The target is a DUF493 domain-containing protein from Oceanispirochaeta.

Target sequence: MKKNKIAYPCTWSFRAIGINKEDMIRDIKIIMASRKYELKDANKKGKYLSLNLSLWVHSEIERNGIFNTIKSCDSVTVVL

Starting nanobody, numbered sequentially along the chain: QVQLQESGGGLVQPGGSLRLSCAASGSTSSIRIMGWYRQAPGKQRELVAAIFKRGYKNYADSVKGRFTISRDNAKNTVYLQMNSLKPEDTAVYYCTAYISGSPDPYWGQGTQVTVSS

Every structure and outcome here is a model's prediction rather than a laboratory measurement.

The first variant combines K53R in CDR2, where lysine grazes target Asp74, with P103I in CDR3, where the proline backbone hydrogen-bonds to target Arg26. Relative to the starting design, it is predicted to bind about the same. Arg53 forms a salt bridge with Asp74, and Ile103 keeps the backbone bond while reaching target Glu22. The added contacts bring no clear gain, so the start remains the working design.

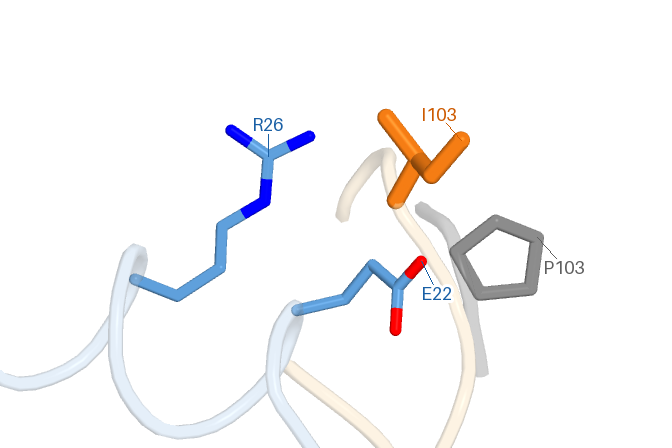
P103I near target Glu22 and Arg26, with the old side chain gray, the new one orange and target residues blue. Dashes in these pictures mark polar contacts in a single prediction; the description keeps to bonds found in a majority of the models.

R32F replaces a CDR1 arginine that forms salt bridges with target Asp23 and Asp27, close to target Arg26. I99S changes a CDR3 residue that brushes Asp23. Here the edits sharply lower predicted binding, and no reliable pose emerges. Phenylalanine cannot pair with the acidic residues, a plausible cost, though Ser99 may contribute.

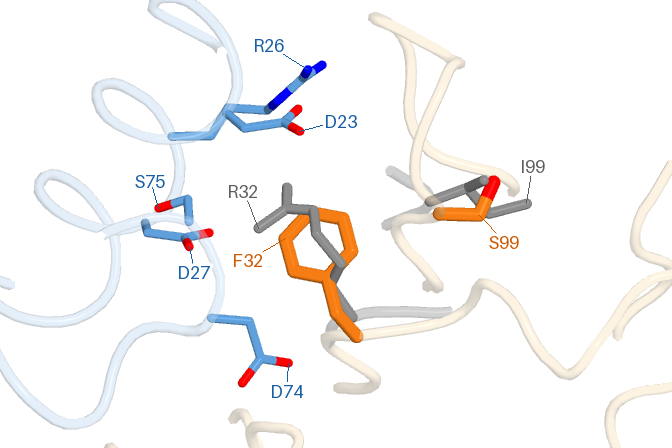
R32F and I99S, overlaid on the earlier pose, near target Asp23, Arg26 and Asp27.

Y56L alters a CDR2 tyrosine resting against target Ile31 and Thr69, and G101N a CDR3 glycine whose backbone bonds to target Asp23. Predicted binding is better than that of the working design. Leu56 sits against target Thr69 and Ser72, while Asn101 keeps the backbone bond and adds a hydrogen bond to target Asn20. A snugger fit or the new polar contact could explain the gain. Both edits carry forward.

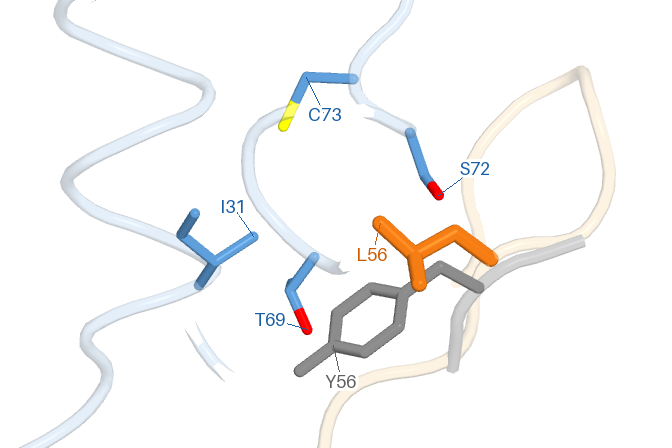
Y56L among target Ile31, Thr69, Ser72 and Cys73.

Y59K changes a residue at the fringe of target Ala33, and N101D puts a charge on the residue bonded to target Asn20 and Asp23. This variant is predicted to bind worse than the working design. Lys59 and Asp101 keep essentially the same contacts, so these do not explain the drop. An aspartate may be unwelcome near the target's acidic Glu22 and Asp23.

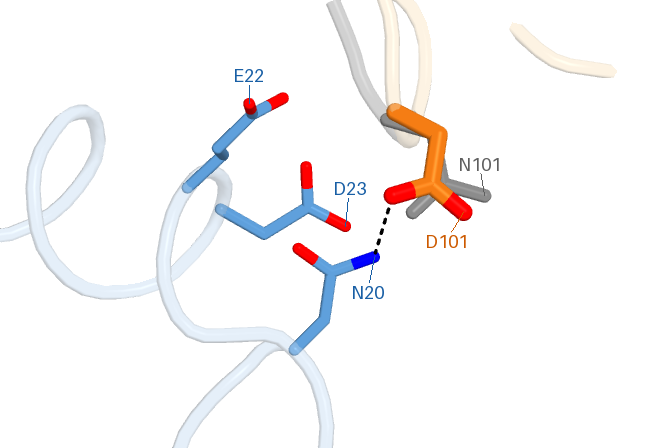
N101D beside target Asn20, Glu22 and Asp23.

P103K and P105R replace CDR3 prolines, the first bonded through its backbone to target Arg26 and the second just reaching it. Here the edits lower predicted binding. Lys103 only skims target Glu22 and Arg26, Arg105 finds no stable partner, and binder Ser100 loses a hydrogen bond to target Asp23. A floppier loop or extra positive charge near Arg26 may be responsible.

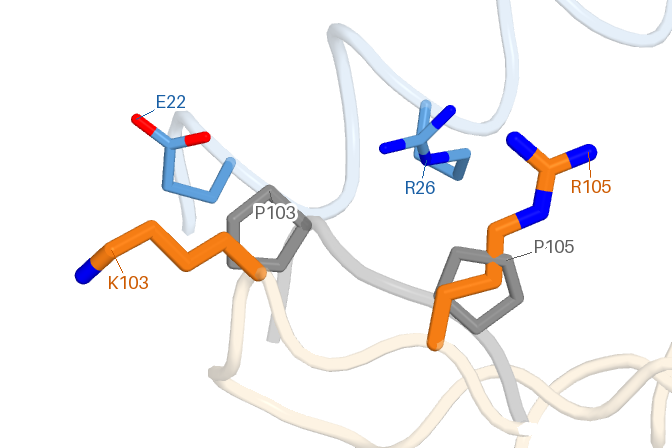
P103K and P105R near target Glu22 and Arg26.

F52K replaces the CDR2 ring lying against target Asp27, Ile30, Ile31 and Cys73. Y98L replaces the CDR3 ring against target Arg26 and Ile30. Predicted binding is far worse than that of the working design, with no dependable placement. Both rings cover Ile30, so removing them and introducing a charge likely disrupts a hydrophobic core.

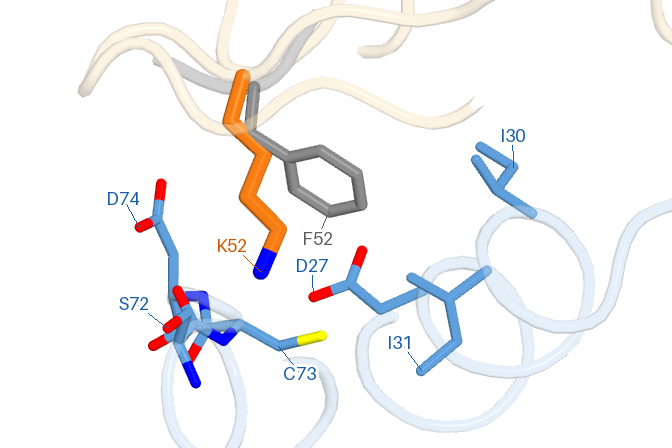
F52K, overlaid on the earlier pose, near target Asp27, Ile30, Ile31 and Cys73.

R54Y removes a CDR2 salt bridge to target Asp74, while L56Y restores tyrosine where leucine meets target Thr69 and Ser72. Relative to the working design, this variant is expected to bind much worse, and its pose is uncertain. The starting design accommodates Tyr56, which casts suspicion on Tyr54, although the edits are not tested separately.

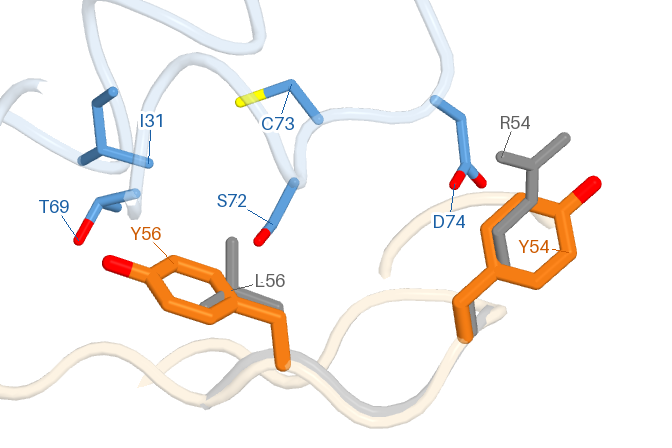
R54Y and L56Y, overlaid on the earlier pose, near target Thr69, Ser72 and Asp74.

R32I replaces the arginine paired with target Asp23 and Asp27, and I33T changes its CDR1 neighbor, which leans on target Ile30. Here the edits lower predicted binding. Ile32 lies against target Arg26, Thr33 makes only glancing contacts, and binder Pro103 loses its backbone bond to Arg26. Both charge pairing and hydrophobic cover appear to suffer.

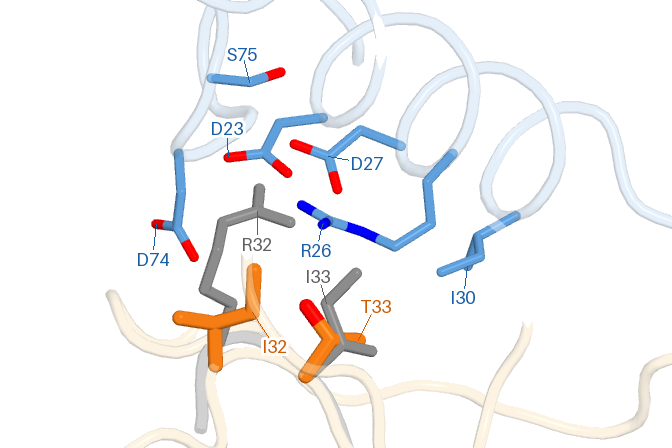
R32I and I33T near target Asp23, Arg26, Asp27 and Ile30.

R32H puts histidine in place of that salt-bridging arginine, and N101D again changes the partner of target Asn20 and Asp23. Predicted binding falls far below that of the working design. His32 hydrogen-bonds to target Arg26 and touches target Asp74, but forms no salt bridge. Asp101 keeps its bonds yet sits near the like-charged Asp23. Together they probably match this acidic patch poorly.

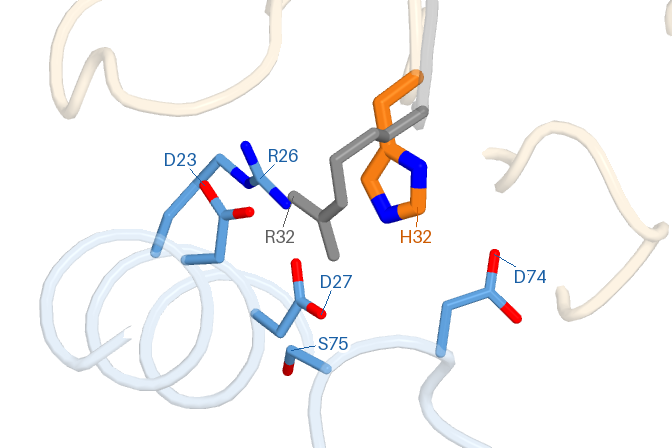
R32H among target Asp23, Arg26, Asp27 and Asp74.

R32F returns at the position facing target Asp23 and Asp27, now with N101S, which shortens the side chain bonded to target Asn20. This variant is predicted to bind far worse than the working design and has no trustworthy pose. The same result with a different second edit points toward Phe32, without clearing Ser101.

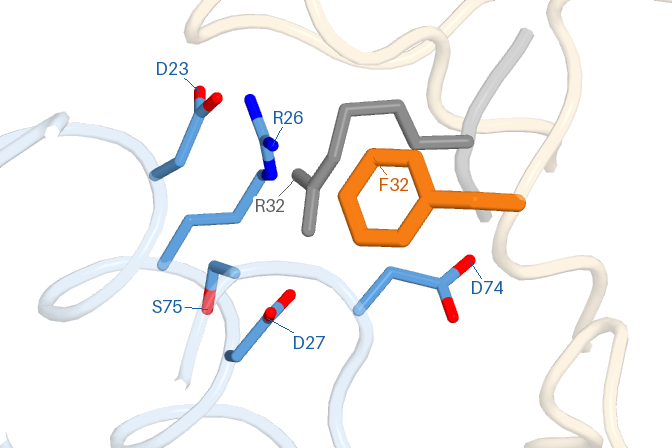
R32F near target Asp23, Arg26 and Asp27.

R32Y and P103F put aromatic rings in place of the arginine paired with target Asp23 and Asp27 and the proline bonded to target Arg26. Here predicted binding drops steeply, and the binder cannot be placed with confidence. Tyrosine's hydroxyl may be a poor substitute for a charge, and Phe103 may be too bulky.

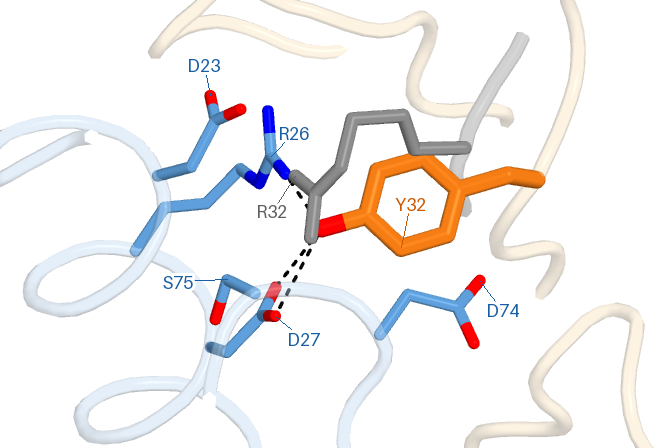
R32Y near target Asp23, Arg26 and Asp27.

R32L again exchanges the partner of target Asp23 and Asp27, while I99V trims a side chain that grazes Asp23. Predicted binding is worse than that of the working design. Leu32 makes only faint contact, and a backbone bond to target Arg26 appears at binder Val99 as the one at Pro103 disappears. The missing salt bridges are a likely cost.

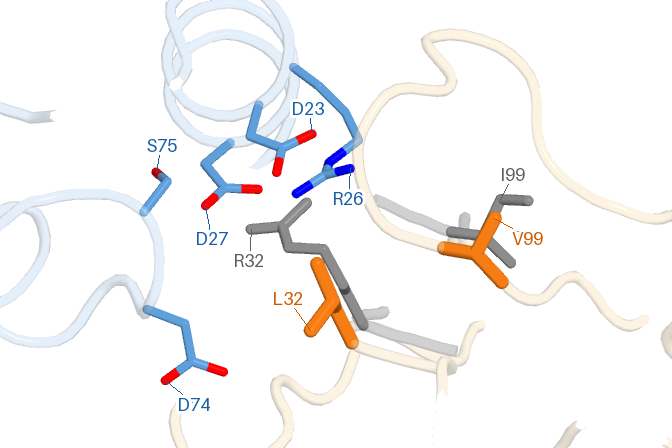
R32L and I99V near target Asp23, Arg26 and Asp27.

I33V shortens the side chain against target Ile30, and P103I again replaces the proline bonded to target Arg26. Relative to the working design, this variant is predicted to bind better. Val33 still covers Ile30, Ile103 nestles against target Glu22 and Ile25, and the backbone of binder Ile99 bonds to Arg26. Binder Arg32 loses its salt bridges, so they are not indispensable in every pose. Improved packing may compensate, though P103I gave no clear gain alongside K53R. Both edits join the working design.

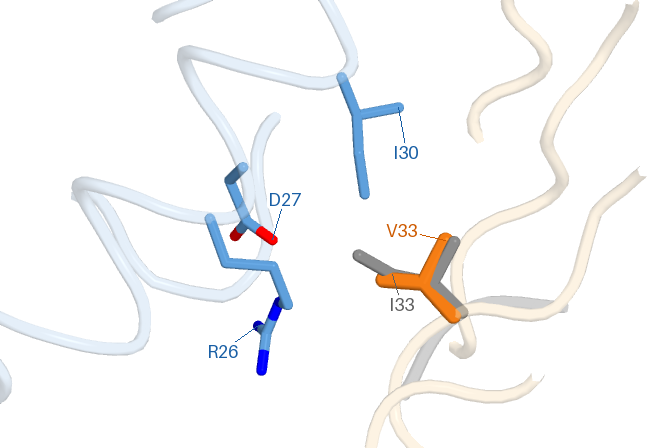
I33V near target Arg26, Asp27 and Ile30.

R32Q changes an arginine that now only brushes target Arg26 and Asp74. F52Y adds a hydroxyl to the ring against target Asp27 and Ile30. Here the edits greatly lower predicted binding and leave the pose unresolved. The hydroxyl may not fit the packed site, or the charge at 32 may matter even without a salt bridge.

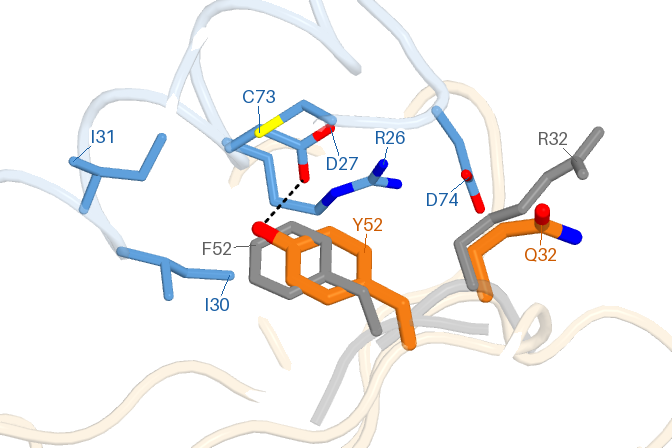
F52Y and R32Q near target Arg26, Asp27, Ile30 and Asp74.

R54S shrinks the residue that rests against target Asp74 and bonds to it through the backbone. Y98N removes the ring over target Arg26 and Ile30. Predicted binding is worse than that of the working design. Ser54 hydrogen-bonds to Asp74 and binder Arg32 regains its salt bridges, but Asn98 hardly reaches either of the ring's partners. The lost packing probably outweighs the polar gains.

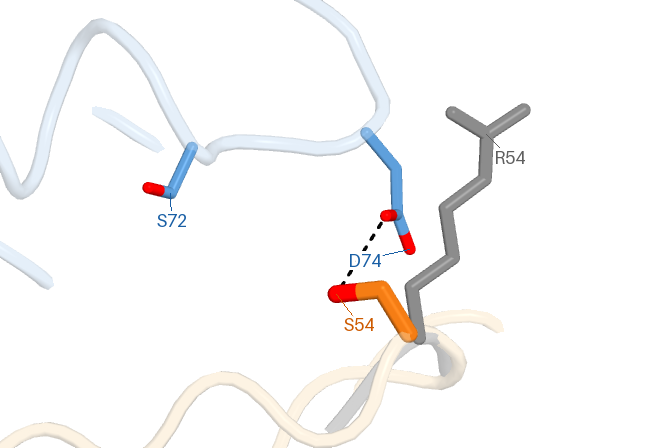
R54S beside target Ser72 and Asp74.

N58V replaces a CDR2 asparagine that touches target Ile31 and hydrogen-bonds to the target backbone at Ile30 and Ile31. S100G removes a CDR3 side chain that skims target Asp23 and Arg26. This variant is expected to bind better than the working design. Val58 lies against Ile31 and the Gly100 backbone bonds to Arg26. Binder Arg32 pairs with Asp23 again, while binder Asn101 lets go of target Asn20. Valine may suit the nonpolar surface, and glycine may let the loop settle. Both edits are kept.

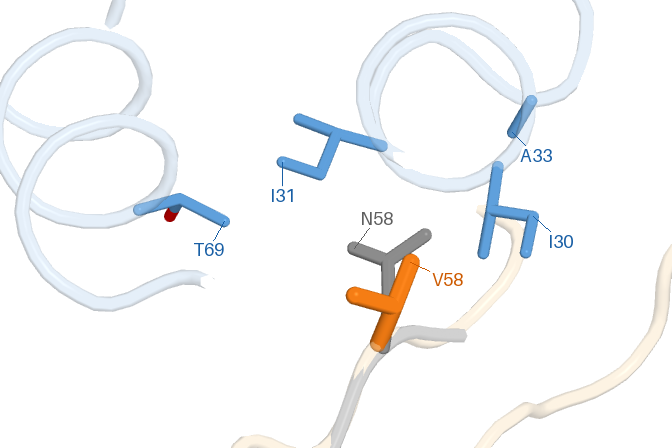
N58V near target Ile30, Ile31, Ala33 and Thr69.

S102Y enlarges a CDR3 residue that grazes target Arg26, and I103K replaces the isoleucine against target Glu22. Here predicted binding falls sharply. Tyr102 only brushes Glu22, and Lys103 skims Arg26 without forming a salt bridge to Glu22. Binder Phe52, Leu56 and Asn101 also lose contacts, suggesting that the disturbance spreads across the interface.

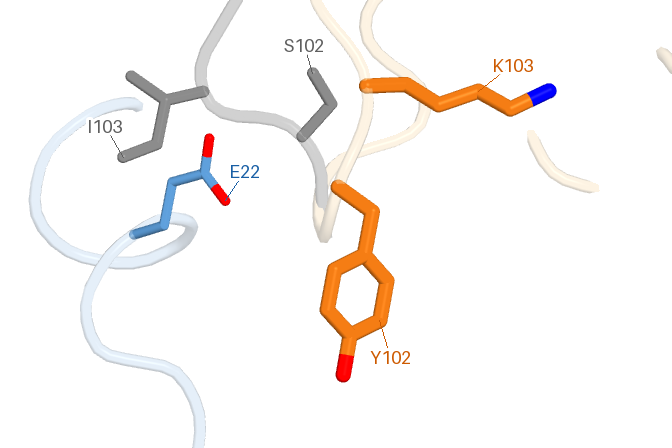
I103K and S102Y near target Glu22, with the old binder overlaid on the new pose.

Y98V swaps the ring covering target Arg26 and Ile30 for a small branched side chain, and S102N alters the serine at the edge of Arg26. Predicted binding is far worse than that of the working design. Val98 still meets Arg26, while Asn102 just reaches target Glu22. Neither Val98 nor binder Val33 now sits firmly against Ile30, which likely explains much of the loss.

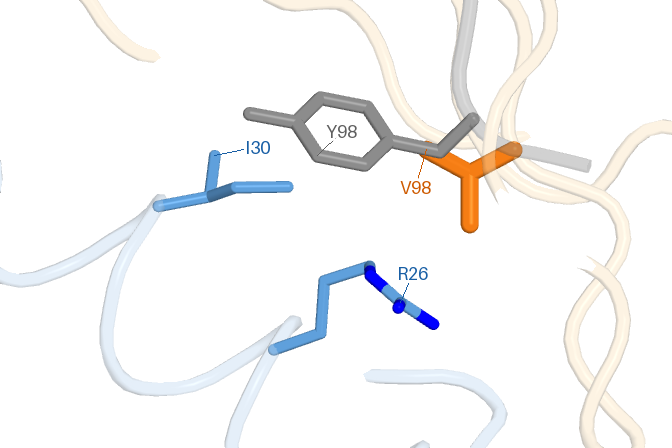
Y98V near target Arg26 and Ile30.

Y98R and G100R put arginines in place of the ring over target Arg26 and Ile30 and the glycine bonded to Arg26. Relative to the working design, this variant is predicted to bind much worse. Arg98 lies against the like-charged Arg26, Arg100 loses the backbone bond, and binder Val33 slips off Ile30. Repulsion and lost hydrophobic cover are both plausible causes.

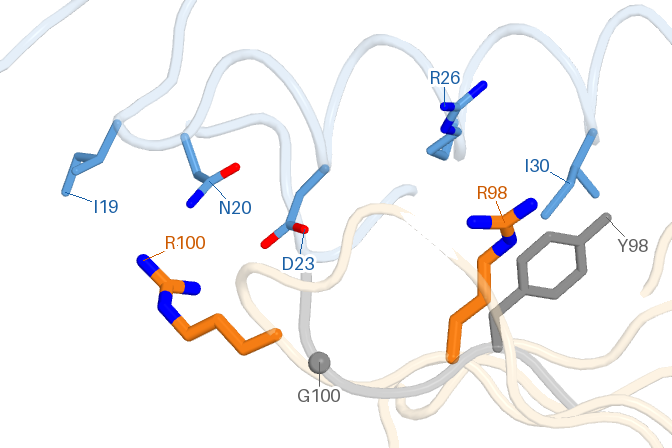
Y98R and G100R near target Asp23, Arg26 and Ile30.

The best design overall carries I33V, Y56L, N58V, S100G, G101N and P103I. It has a confidently modelled interface and is predicted to bind far better than the start.

Final sequence: QVQLQESGGGLVQPGGSLRLSCAASGSTSSIRVMGWYRQAPGKQRELVAAIFKRGLKVYADSVKGRFTISRDNAKNTVYLQMNSLKPEDTAVYYCTAYIGNSIDPYWGQGTQVTVSS

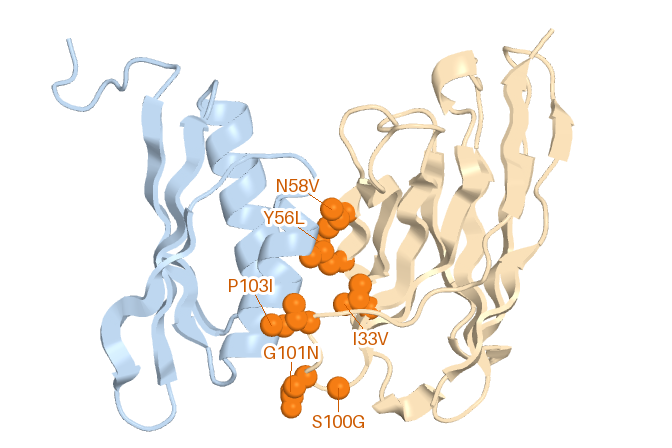
The final complex, with the target pale blue, the binder pale orange and side chains that differ from the start as orange spheres.

The predictions favor hydrophobic cover for the target helix bearing Ile30 and Ile31, supplied by binder Val33, framework Leu47, Phe52, Val58 and Tyr98. Aromatic rings at 52 and 98 appear central. Medium-sized aliphatic side chains suit the edges, with binder Leu56 against target Thr69, Ser72 and Cys73, and binder Ile103 against target Glu22.

Around that core, the predictions favor binder Arg32 and a neutral Asn101 facing target Asp23, Arg54 against target Asp74, and a flexible Gly100 offering its backbone to target Arg26. They disfavor replacing Arg32, Phe52 or Tyr98, placing aspartate at 101, and adding positive charge to CDR3 near Arg26. Because every variant carries paired edits, these preferences are inferred from recurring patterns and contacts, and no single edit is tested alone.